# Design review: a minibinder for a Microcystis DUF1822 family protein

The starting design is a helical minibinder of 84 residues that lays its third helix across strands and loops of a DUF1822 family protein from Microcystis, with its second helix touching the target alongside.

Target sequence: MKIQTFLEHFYLHDSGIDNYQYFPIEQQLILTIELPEPENIIGYLYFFGVKNLISDPDINQIQWGEQCNGVILNIAGSPSLDSLNEQIEILLEVVDYPEKIKTVFVLNFLAFDIKWIPLN

Starting binder: MSEREEILEKLREAGERLERHREEASNEEDREDVEFLLRQYAELREDVLEDVRAGESLLEDAERRIRRFNYLLRKYRQRARRRR

Here is the predicted structure of the unmutated complex.
């Protein structure tokens, strides 16, 4: 299934992000997602074949969990020059409780597949 | 109730939940988190009221802002419960 098609039918906007895990060797990005009300389902969103991951600002500084939580402002896929991959853009708003700041991150990467695995 | 009135009611309910959390906070860490969330709520309120005044085309945007804030409230409640 095209990632763009999945994202068009699986509503992720305004979802909470409890964790962000990027595994560059495995080319895998895993987001721990809490779906918005009324569903409130928690699960893992996997991206496969992740390449050219860029974040602005650098998201690797974020200490996920007790110190930081995020929300998805927008997530979308679009065609790439490579017919096997799609260009993915995610806008995240992350709250850092110790520092008392709120920052918007723009993530961009290529991927060829997506999978949702609910935990409950 | 109109869609506009429903959104304003949701905003009020979020504020009331936050106020209850403020009253229940029993340690410095919880009080600091609630104080920060009170500032976030003030921004939310301003943004939602602006969207509602702008017209029906922005009512979905206003509701989305409230949903995102409600997530932050749920995460705070979870953290506060673990600290007790």
């Amino acid at each position: 299934m095209k990632i763009q098609t999945f994202l068009e039918h699986f509503y992720l906007h305004d979802s909470g992000i409890d964790n962000y895990q990027y595994f560059p060797i495995e080319q895998q990005l895993i987001l721990t997602i809490e779906l918005p009300e009324p569903e409130n389902i928690i699960g893992y969103l996997y991206f496969f074949g992740v390449k050219n991951l860029i974040s602005d600002p650098d998201i690797n500084q974020i200490q996920w969990g007790e110190q930081c939580n995020g929300v998805i402002l927008n997530i979308a896929g679009s065609p790439s020059l490579d017919s096997l991959n799609e260009q993915i853009e995610i806008l995240l708003e992350v709250v850092d409780y110790p520092e008392k700041i709120k920052t918007v991150f723009v993530l961009n990467f290529l991927a060829f597949d997506i999978k949702w695995i609910p935990l409950n | 109730m109109s869609e506009r009135e429903e959104i304003l009611e949701k905003l009020r309910e979020a504020g009331e939940r936050l106020e209850r959390h403020r009253e229940e906070a029993s340690n410095e860490e919880d009080r600091e988190d609630v104080e920060f969330l009170l500032r976030q709520y003030a921004e939310l309120r301003e943004d939602v009221l602006e969207d509602v005044r702008a017209g029906e085309s922005l009512l979905e945007d206003a509701e989305r802002r409230i949903r995102r804030f409600n997530y932050l409230l749920r995460k705070y409640r979870q953290r506060a419960r673990r600290r007790r």

On helix 3, binder R64, R67 and R68 converge on target D14, while binder Y71 lies against target G16, E34, N69 and V71. Farther along, binder R74, K75 and R82 pair with other acidic side chains. From helix 2, binder F36 rests on target V95, Y97 and K100, flanked by the binder's D33 and Q40.

All structures here, and all judgments of whether a change helps, harms or maintains binding, are computed rather than measured. Each variant alters the running best, initially the starting design, and is compared with it.

## 1. K75Y

K75Y, on helix 3, brings a large predicted loss. The lysine forms salt bridges with target D18 and E34 and touches N69, whereas the tyrosine variant cannot be placed reliably on the target. The rigid ring may be too bulky here, but there are no dependable new contacts to confirm that.

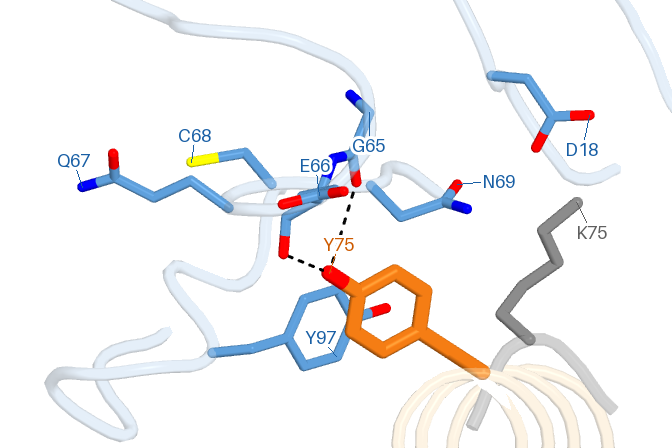
K75Y, with the old side chain in gray, the new one in orange, and target residues including D18, N69 and Y97 in blue. Only one of the repeated predictions is pictured each time, with dashes for its possible hydrogen bonds; some don't hold up in repeat predictions, and the text doesn't count them.

## 2. R64F

With R64F, earlier on the same helix, the design ranks lower. The arginine pairs with target D14 and donates a hydrogen bond to the backbone of target L73. Phenylalanine can do neither, a plausible cause of the loss, although the variant's position on the target is uncertain.

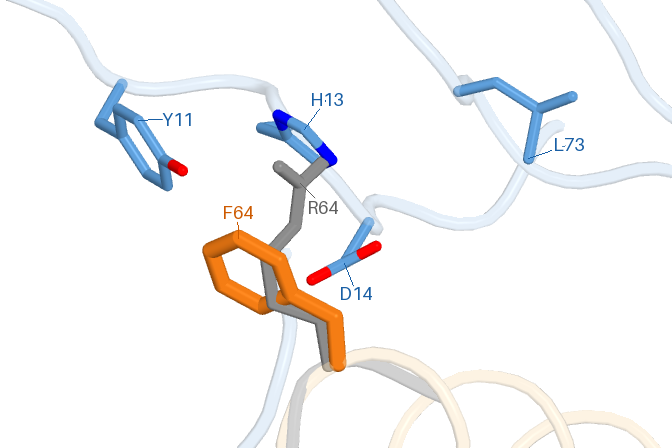
R64F beside target Y11, H13, D14 and L73.

## 3. Q40E

Q40E, on helix 2, leaves the ranking about level and is not kept. A hydrogen bond to target K102 becomes a salt bridge, and the side chains stay in contact. The added attraction may be offset by the cost of drawing water away from a charged group.

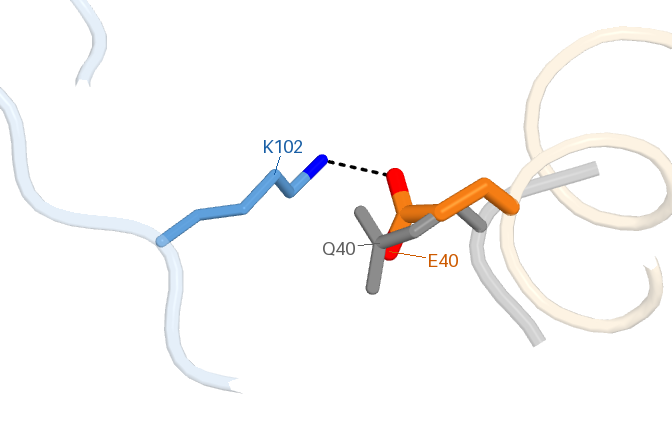
Q40E with target K102.

## 4. R68Y

The helix 3 variant R68Y ranks far lower. Arginine here combines a salt bridge to target D14 with contact against the nonpolar target residues V71 and L73. With tyrosine, no trustworthy bound arrangement emerges, suggesting that a stiff, neutral ring cannot replace a flexible chain with a charged tip.

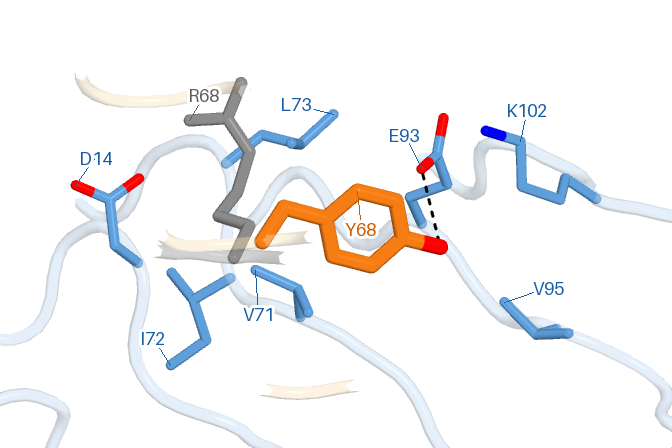
R68Y among target residues including D14, V71, L73 and E93.

## 5. R68H

At the same position, R68H gives a predicted loss. Histidine still touches target D14 and V71, but the salt bridge becomes a hydrogen bond and target L73 drops out of contact. Being shorter and mostly uncharged, it appears to do only part of the arginine's job.

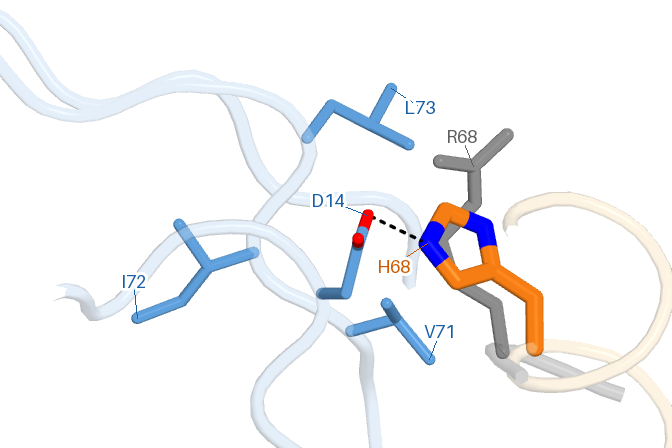
R68H near target D14, V71, I72 and L73.

## 6. R82K

R82K, near the end of helix 3, makes no appreciable difference to the ranking, so R82 stays. Either side chain forms a salt bridge with target E66. This loop residue seems indifferent to which group supplies the positive charge.

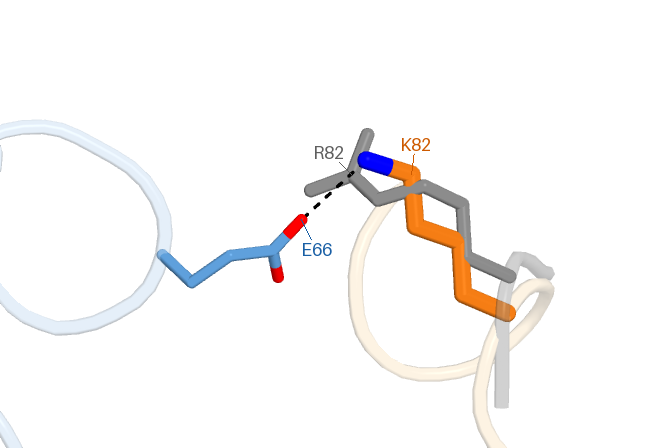
R82K with target E66.

## 7. Q40E and R77K

Combining Q40E on helix 2 with R77K on helix 3 roughly ties the running best, and neither change is retained. Binder E40 again pairs with target K102. Position 77 has no lasting contact with the target as arginine or lysine, consistent with the neutral result.

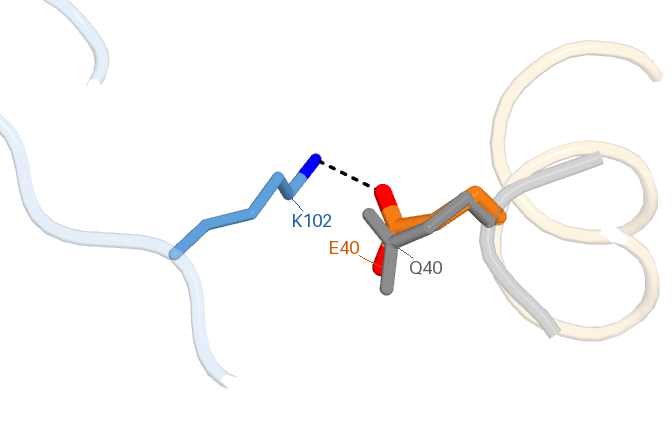
The Q40E change next to target K102.

## 8. L72H and K75V

Together, L72H and K75V on helix 3 give a predicted gain, and both enter the running best. Histidine preserves the leucine's contact with target V95 and adds a hydrogen bond to target Y97. Valine gives up the lysine's salt bridges to target D18 and E34, stays against N69 and also meets Y97. Nearby, binder Y71 acquires a hydrogen bond to target N69.

A closer fit around target N69 and Y97 may explain the gain, but neither change can be credited alone. The result also suggests that K75Y suffers from its shape, since a design can do without the charge at 75.

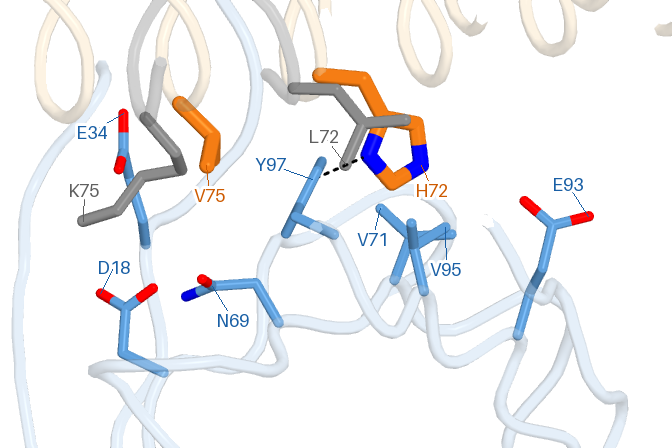
L72H and K75V with target residues including D18, E34, N69, V95 and Y97.

## 9. E32K and D33P

A large predicted loss follows E32K and D33P on helix 2. Binder E32 only grazes target K100, while binder D33 forms a salt bridge with it; after the changes, the binder has no reliable placement. Proline may disrupt the helix, and the shift toward positive charge may repel target K100, but this variant cannot separate those effects.

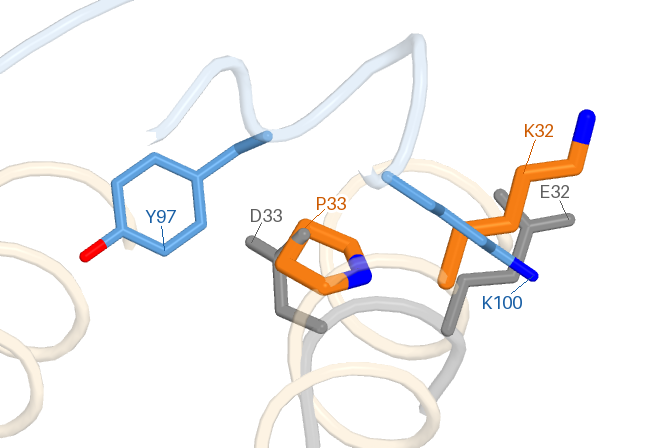
E32K and D33P near target Y97 and K100.

## 10. Q78R

Q78R, on helix 3, ranks higher and is carried forward. The glutamine has no persistent partner, whereas arginine reaches target D18 and E34 and forms salt bridges with them. These are the acids that binder K75 engages in the starting design. The likely benefit is that the binder recovers this pairing from one helical turn away while keeping V75.

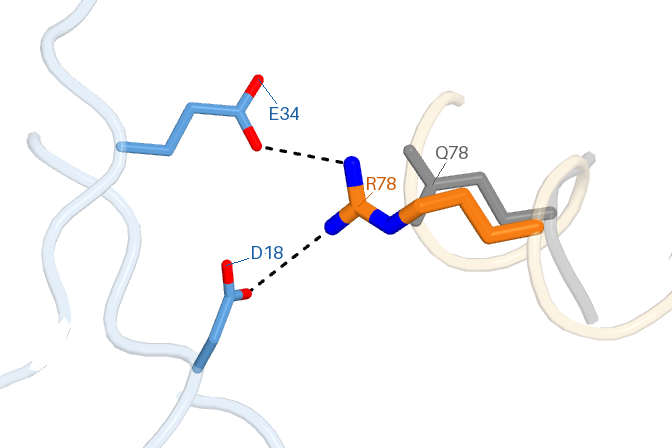
Q78R with target D18 and E34.

## 11. R79I

The neighboring change R79I ranks lower. Arginine donates a hydrogen bond to the backbone of target E66 and lies against Y97; isoleucine touches target E66, Q67 and Y97 but cannot make that bond.

Elsewhere, binder D33 and F36 gain contact with target Y97, and F36 also with target I101. However, binder Y71 loses its hydrogen bond to target N69, and binder H72 and V75 lose their interactions with target Y97. The new packing apparently does not repay the disruption along helix 3.

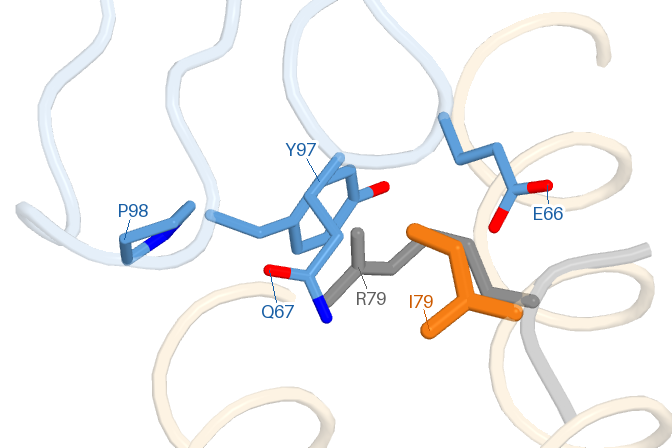
R79I beside target E66, Q67, Y97 and P98.

## 12. Y71I

Y71I, in the middle of helix 3, produces a large predicted loss. Tyrosine spans target G16, E34, N69 and V71, with hydrogen bonds to D18, N69 and the backbone of I17. Isoleucine retains only the contact with target V71.

Binder R64 and R68 also lose their packing against target D14, and binder H72 its bond to target Y97, although helix 2 picks up contacts with target Y97 and I101. The ring's reach and its hydroxyl probably anchor the whole helix in a way a short, branched side chain cannot.

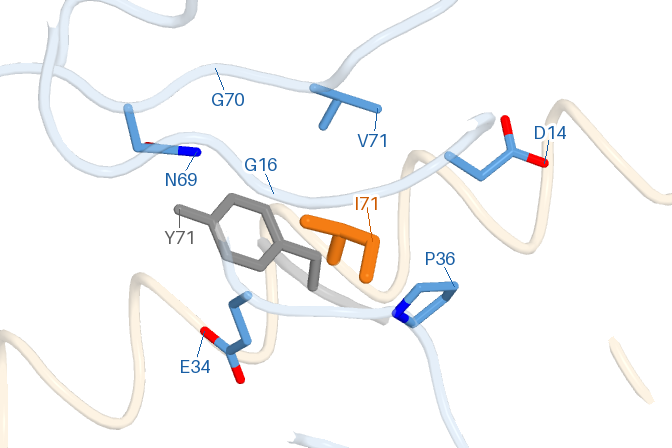
Y71I among target residues including G16, E34, N69 and V71.

## 13. R78E

Reversing a charge on helix 3 with R78E leads to a predicted loss. The salt bridges to target D18 and E34 disappear, and glutamate finds no stable contact in their place. Since arginine outranks both glutamine and glutamate here, a long, positive side chain seems to be what this acidic patch rewards.

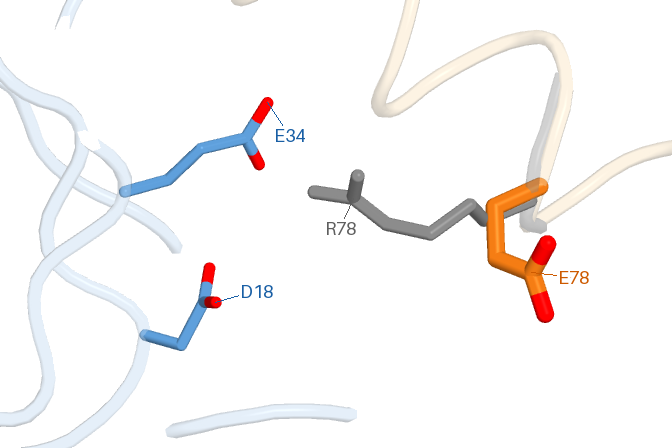
R78E with target D18 and E34.

## 14. R64K

R64K keeps the charge on helix 3 and ranks lower. In the running best, the arginine touches target H13 and D14, forms a salt bridge with D14 and bonds to the L73 backbone. Lysine merely rests against target D14. Charge alone thus looks insufficient: arginine's broad guanidinium group can probably span the acid and the backbone where a single amine cannot.

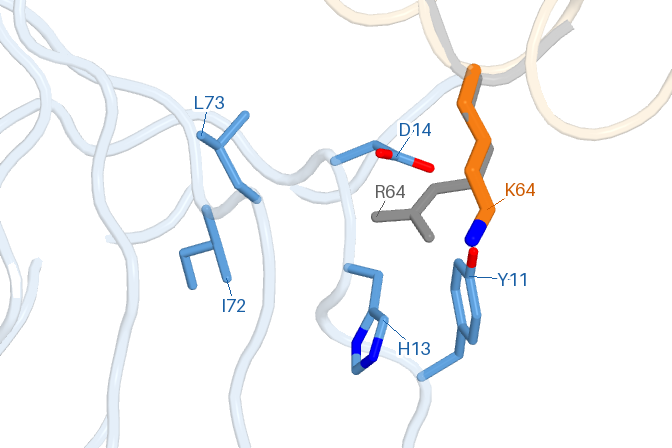
R64K near target Y11, H13, D14, I72 and L73.

## 15. R64Q and R79N

With R64Q and R79N, both on helix 3, the design ranks far lower. Glutamine stays against target D14 but lacks the salt bridge and the bond to the L73 backbone. Asparagine loses the bond to the target's E66 backbone and only brushes E66 and Y97. Binder H72 gains contact with target V71. Loosening the helix at distant points may explain the size of the loss, though each change's share is unknown.

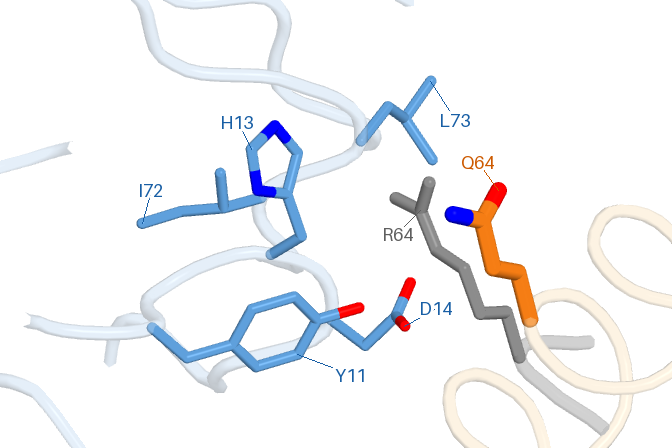
The R64Q change beside target Y11, H13, D14, I72 and L73.

## 16. F36W

On helix 2, F36W yields a predicted gain and joins the running best. At this stage the phenylalanine contacts target V95 and K100; tryptophan keeps those and extends to Y97 and K102. Its larger ring presumably covers more of the surface formed by valine, tyrosine and the nonpolar stems of the lysines.

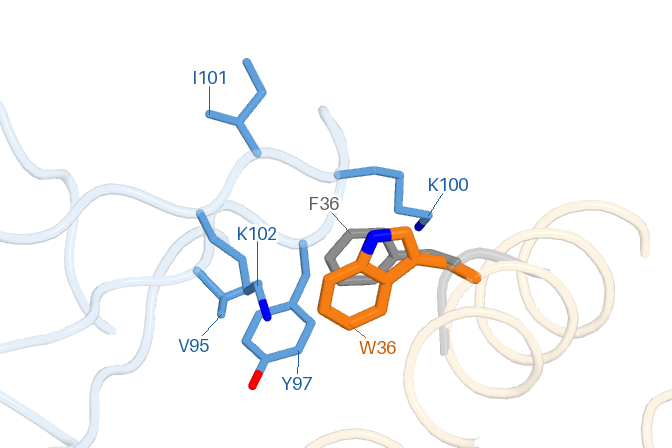
F36W with target V95, Y97, K100, I101 and K102.

## 17. R68N

Shortening a helix 3 side chain with R68N causes a large predicted loss. Asparagine touches only target V71, giving up the arginine's interactions with target D14 and L73. Tyrosine, histidine and asparagine all fall short here, which points to a need for length, flexibility and positive charge together.

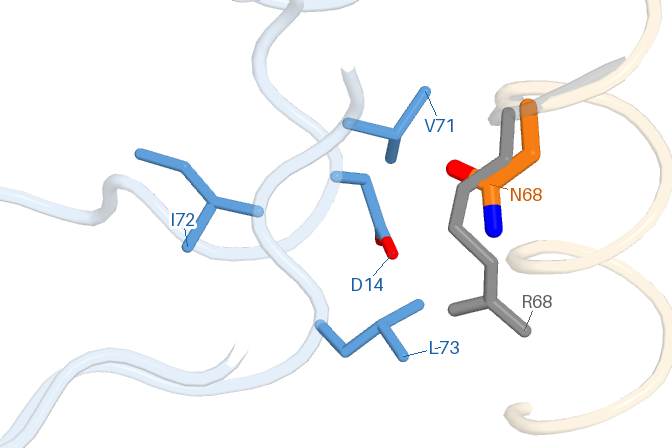
R68N near target D14, V71, I72 and L73.

## 18. R67M

R67M, also on helix 3, ranks below the running best. The arginine forms a salt bridge with target D14, donates a hydrogen bond to Y11 and leans on P36. Methionine makes only glancing contact with target D14, P36 and E37, so a long chain without the polar tip seems a poor match for this site.

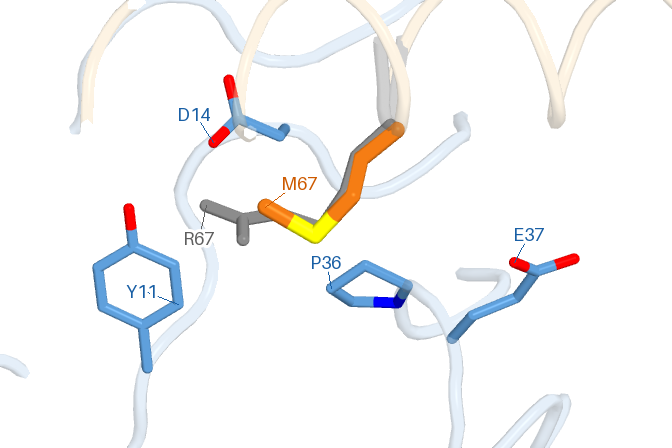
R67M among target Y11, D14, P36 and E37.

## 19. L59F

L59F, early in helix 3, ranks about the same and is not adopted. Neither leucine nor phenylalanine consistently reaches the target, so the extra aromatic surface probably has nothing to engage.

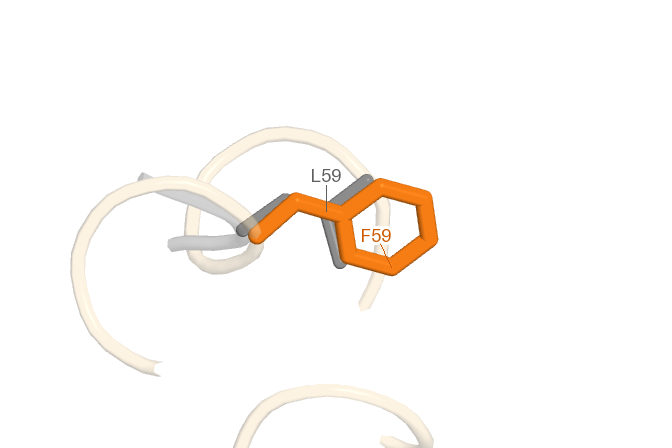
L59F, with no target residue near enough to be drawn.

## The resulting design

The overall best design carries L72H, K75V, Q78R and F36W. It ranks far higher than the starting design, and its interface is predicted with confidence.

Final binder: MSEREEILEKLREAGERLERHREEASNEEDREDVEWLLRQYAELREDVLEDVRAGESLLEDAERRIRRFNYHLRVYRRRARRRR

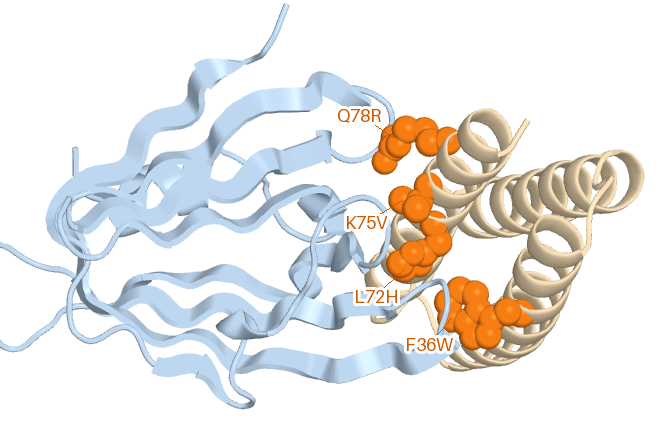
The final complex, with the target in pale blue, the binder in pale orange, and the side chains changed by F36W, L72H, K75V and Q78R as orange spheres.

## What this target wants from a binder

The predictions favor a helix that presents arginines to the target's acidic surface around a central tyrosine. Binder Y71 supplies both ring packing and hydrogen bonds. Binder R64, R67 and R68 surround target D14, and every replacement tried at these positions ranks lower, even lysine at 64. Binder R78 serves target D18 and E34, while binder R79 bonds to the target's E66 backbone. Binder N70 and R74 engage target E37 but remain untested.

Around target V95 and Y97, the favored side chains are a broad aromatic at binder 36 and, as a pair, histidine at 72 with a compact valine at 75. There is latitude elsewhere in the binder: glutamate at 40, phenylalanine at 59 and lysine at 77 or 82 are tolerated without a predicted benefit.

The predictions argue against replacing the arginines around target D14, or giving the binder isoleucine at 71 or 79, tyrosine at 75, an acid at 78, or the combination of E32K and D33P.